# Shaping a minibinder against phosphoribosylglycinamide formyltransferase 1

A phenylalanine on a β-strand marks this site on bacterial phosphoribosylglycinamide formyltransferase 1, with an arginine and a tryptophan on nearby helices. An 89-residue minibinder is modelled against it, and each round alters the best design so far. All structures and outcomes here come from computer prediction, not measurement.

Target sequence: MDGCRWFLERAESSGSSKLRSSDKGSRVKVKVAIAVSGKGRSLENFLASDYPFEVSAVITSNAKAGAVDIARKHDLPLYFFDAKSPDAKGLEAWLKDHAIEWIALAGFLKIFPSLPAYASHVVNIHPALLPSYGGHGMYGMKVHEAIAAAKEAESGATIHFVNECYDEGAIIAQGKVNISSCVSADDIAHRVFELECRLYPAVLSRLVSGELPLPQPMIWQYQE

Starting binder: MDPKVEELTDRALRALRRGDSVLSNVRNPRGVPGRADLYPASGGRYLAIIEFPDEPEPEEAIIESREDLYRLLRALGASEVRSTRELRQ

## Round 1: G19E

Can you tell me whether the binder replacement G19E improves or worsens predicted binding?

It worsens it. Loop residue G19 hydrogen-bonds through its backbone to the target's W94 and H98. Glutamate keeps those bonds and rests against target W94 and D97, but binder S21 loses its bond to the target's L78 backbone. A side chain may crowd this loop, so glycine stays.

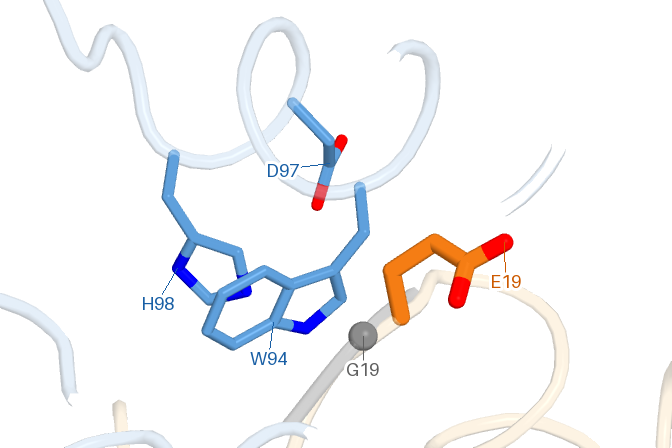
G19E beside target W94, D97 and H98, with the old side chain gray, the new one orange and target residues blue. Dashes in these pictures mark polar contacts in a single prediction; the text goes by what most predictions agree on, which may be fewer bonds.

## Round 2: R35M

Consider R35M. Does it raise, lower or preserve predicted binding?

It lowers it. R35, on the binder's second strand, lies against the target's R72 despite their like charges. Methionine keeps the packing and removes the apparent repulsion, so the contacts do not explain the decline. Arginine remains.

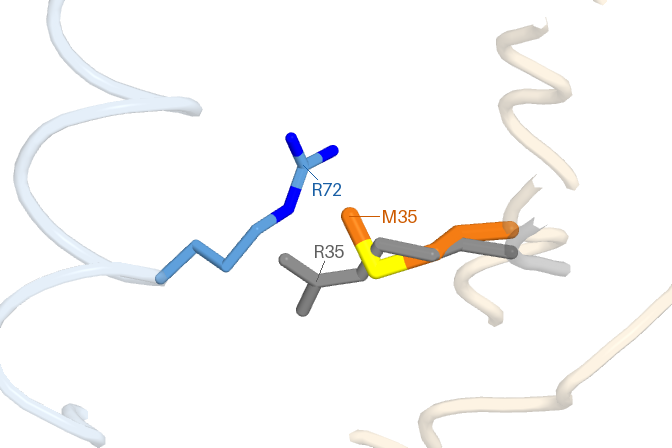
R35M next to target R72.

## Round 3: A41F

If you tried A41F, what outcome for binding would you anticipate?

The model gives an improvement. On the binder's second strand, alanine touches only the target's F80, while phenylalanine reaches target D82 too. The ring probably covers surface that a methyl group leaves open. A41F is carried forward.

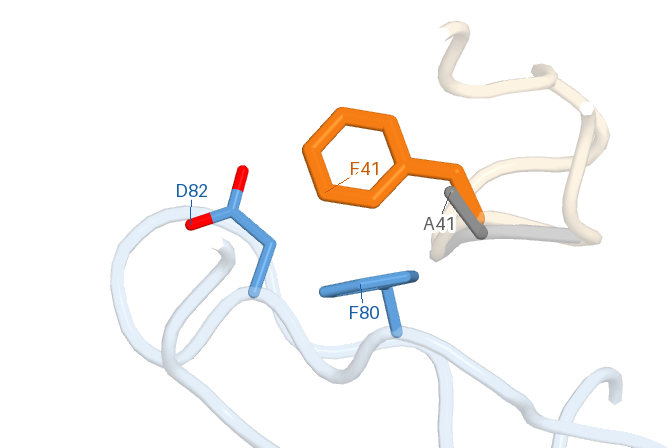
A41F with target F80 and D82.

## Round 4: P40Y

How does P40Y alter the modelled interaction with the target?

The interaction is greatly diminished. Both residues sit against the target's Y79 and W94 and pair backbone to backbone with its F80. These unchanged contacts offer no explanation, though tyrosine may be too bulky between the target's rings. The replacement is dropped.

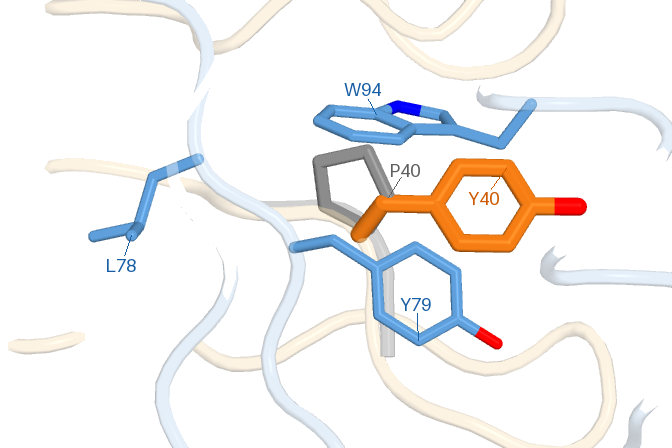
P40Y among target L78, Y79 and W94.

## Round 5: D37E and L47G

Is the D37E and L47G variant predicted to bind less or more avidly than the best design so far?

Far less avidly. Beforehand, binder D37 only grazes the target's R72, and L47, on the binder's third strand, leans on target F80. The variant has no reliable placement. Glycine removes a hydrophobic side chain and suits strands poorly, but the longer acid could share the blame. Neither is kept.

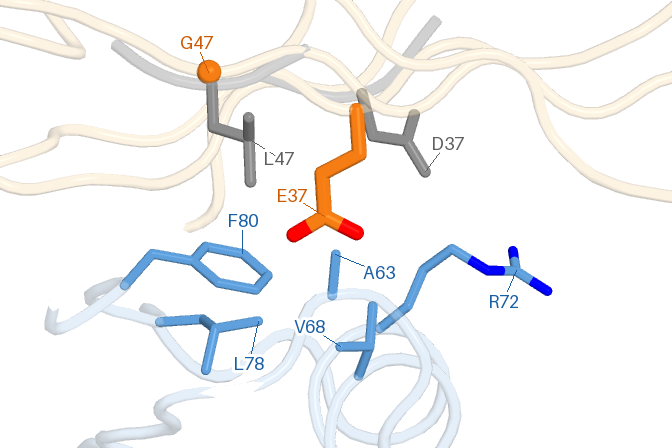
D37E and L47G laid onto the earlier design's pose, near target A63, V68, R72, L78 and F80.

## Round 6: R18L and R45Q

What do you predict for complex formation with R18L and R45Q together?

It is predicted to be strongly disfavoured. R18, in the binder's first helix, just brushes target D97 and H98, while R45, on its third strand, forms a salt bridge with target D82. With both charges gone, the model cannot settle on an arrangement. Losing the bridge is a plausible cause, but untested alone. Both arginines stay.

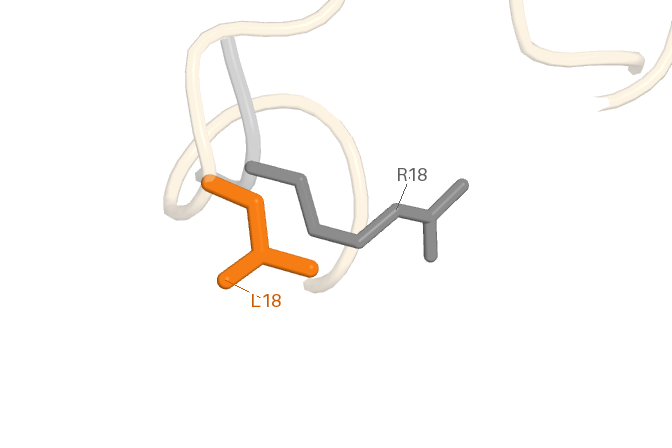
R18L, with no target residue close enough to be drawn.

## Round 7: I49V

Does I49V improve or worsen predicted binding?

It worsens it. From the binder's third strand, isoleucine spans the target's A63 and F80. Valine, one carbon smaller, keeps F80 but loses A63, suggesting that reach matters on this nonpolar patch. Isoleucine is retained.

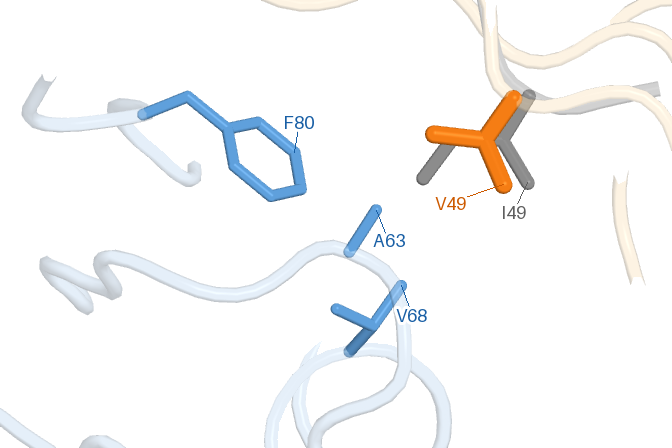
I49V facing target A63, V68 and F80.

## Round 8: T84G

Consider T84G. Is predicted binding raised, lowered or preserved?

It is lowered sharply. T84, in the binder's third helix, rests on the target's D75 and L76, whereas glycine makes no lasting contact. Binder G19 and S21 also lose hydrogen bonds to target H98 and L78, respectively. Lost packing and a floppier helix may together unsettle the fit. Threonine stays.

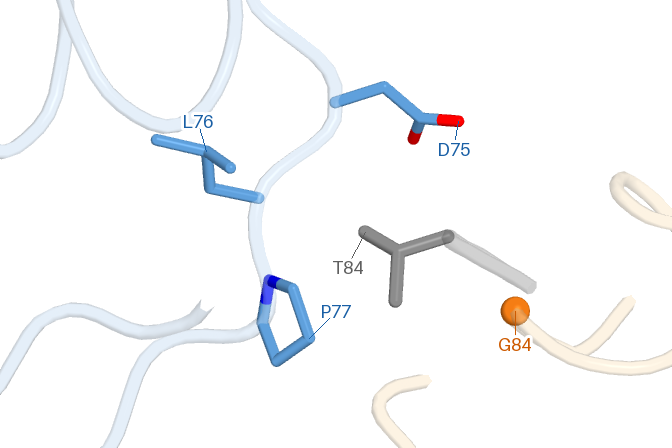
T84G beside target D75, L76 and P77.

## Round 9: P40N

What would you anticipate for binding if you tried P40N?

An improvement is predicted. Like proline, asparagine on the binder's second strand touches the target's Y79 and W94 and pairs with its F80 backbone, so the contacts leave the gain unexplained. It may suit a strand better than proline while avoiding tyrosine's bulk. P40N joins A41F.

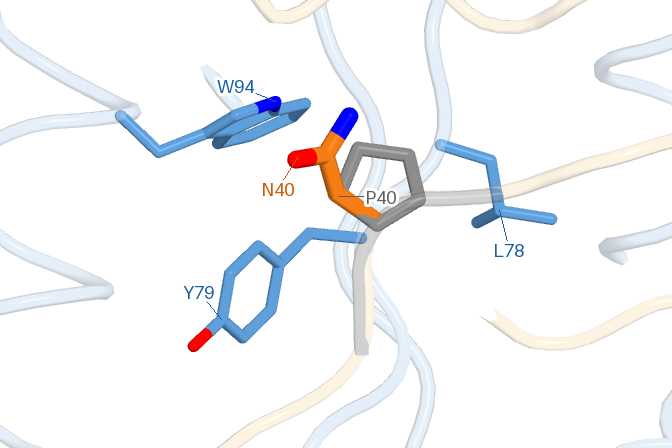
P40N among target L78, Y79 and W94.

## Round 10: S21T

How does S21T alter the modelled interaction?

It leaves it essentially unaltered. Serine and threonine in this binder loop both hydrogen-bond to the target's L78 backbone. The hydroxyl seems to do the work, with the extra methyl adding little. Serine remains.

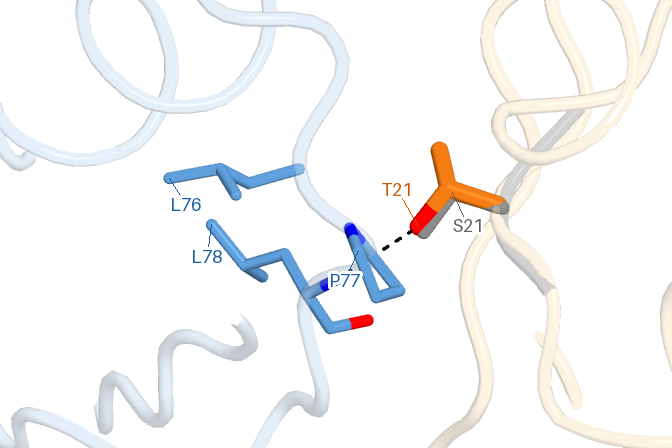
S21T alongside target L76, P77 and L78.

## Round 11: L23Y and V81I

Is the L23Y and V81I variant expected to bind less or more avidly than the best design so far?

More avidly. On the binder's first strand, leucine hardly reaches the target's R72, but tyrosine lies against it. Binder D37 now packs there too, although binder E51 loses its salt bridge to R72. Position 81, on the binder's fifth strand, makes no steady target contact either way. Aromatic rings suit arginine's flat, charged tip, but neither replacement is tested alone. Both are carried forward.

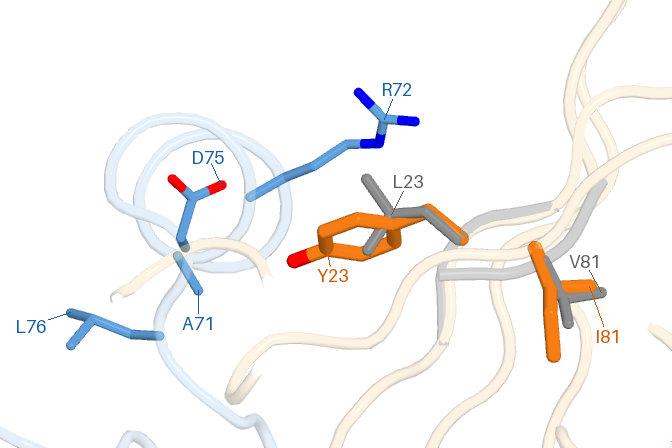
L23Y and V81I, with the old binder laid onto the new pose, and target A71, R72, D75 and L76.

## Round 12: R35K

What do you predict for complex formation with R35K?

It is predicted to be about the same. Lysine on the binder's second strand keeps a positive charge near the target's R72 but gives up arginine's packing against it. Given methionine's decline, charge may matter more than packing here, perhaps by balancing nearby acids. Arginine stays.

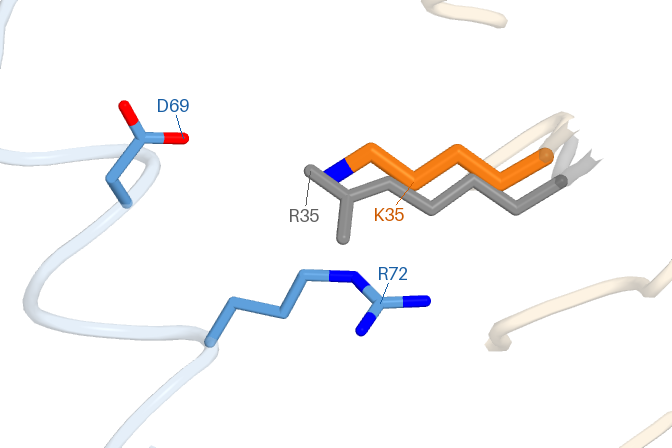
R35K near target D69 and R72.

## Round 13: G19Y

Can you tell me whether G19Y improves or worsens predicted binding?

It worsens it greatly. Glycine holds the binder's loop against the target's W94 and H98 by backbone hydrogen bonds, but with tyrosine the model finds no convincing way to dock. As with glutamate, the loop may lack room or need glycine's flexibility. G19 remains.

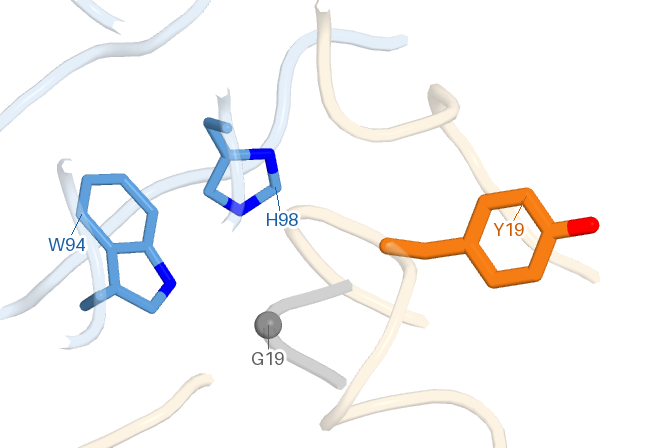
G19Y laid onto the earlier design's pose, beside target W94 and H98.

## Round 14: Y23F and Y39F

Consider Y23F with Y39F. Does the pair raise, lower or preserve predicted binding?

It lowers it. Each replacement removes a hydroxyl from a binder strand. F23 keeps the target's R72 and adds A71, while F39 keeps the target's L78 and F80 and adds V68. New polar contacts appear elsewhere, but binder S42 loses a hydrogen bond to target F80, and binder R88 loses its links to target E54 and H74. That rearrangement may outweigh the added packing, though neither replacement can be singled out. Both tyrosines stay.

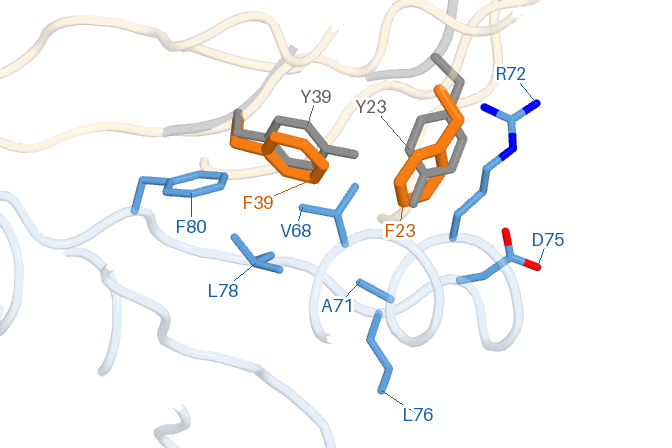
Y23F and Y39F with target V68, A71, R72, L78 and F80.

## Round 15: F41Y

If you tried F41Y, what would you anticipate for binding?

Essentially no predicted change. Either ring on the binder's second strand covers the target's F80 and D82, so the hydroxyl appears dispensable. Phenylalanine is retained.

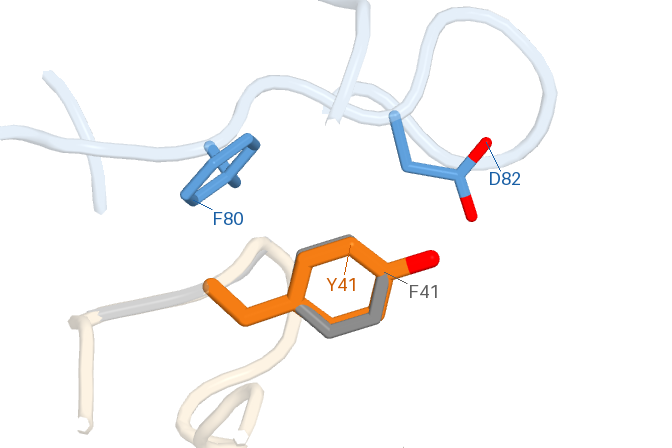
F41Y with target F80 and D82.

## The resulting design

Which design comes out best overall?

The design from round 11, carrying L23Y, P40N, A41F and V81I. It is predicted to bind far better than the starting binder, with a confidently modelled interface.

Final binder: MDPKVEELTDRALRALRRGDSVYSNVRNPRGVPGRADLYNFSGGRYLAIIEFPDEPEPEEAIIESREDLYRLLRALGASEIRSTRELRQ

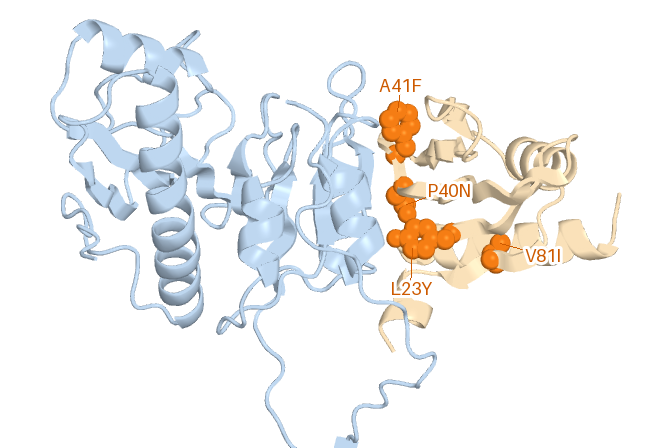
The whole final complex, with the target pale blue, the binder pale orange and side chains that differ from the start as orange spheres.

## What does this target want from a binder?

The predictions favor a strand that pairs with the target's F80 backbone through binder positions 40 and 42. Binder Y39, L47, I49 and an aromatic ring at 41 surround the F80 side chain. At binder position 40, asparagine is preferred to proline and especially to tyrosine.

Around this core, they favor binder glycine at 19 beside target W94 and H98, a small hydroxyl residue at 21, a positive charge at 35, and threonine at 84 against target D75 and L76. Binder Y23 and D37 at target R72, and binder R45 opposite target D82, belong to the preferred design, though their evidence comes from paired replacements.

The predictions discourage glutamate or tyrosine at binder position 19, methionine at 35, shortening the side chains at 49 or 84, and removing the hydroxyls at 23 and 39 together. Extra contacts alone do not ensure better predicted binding.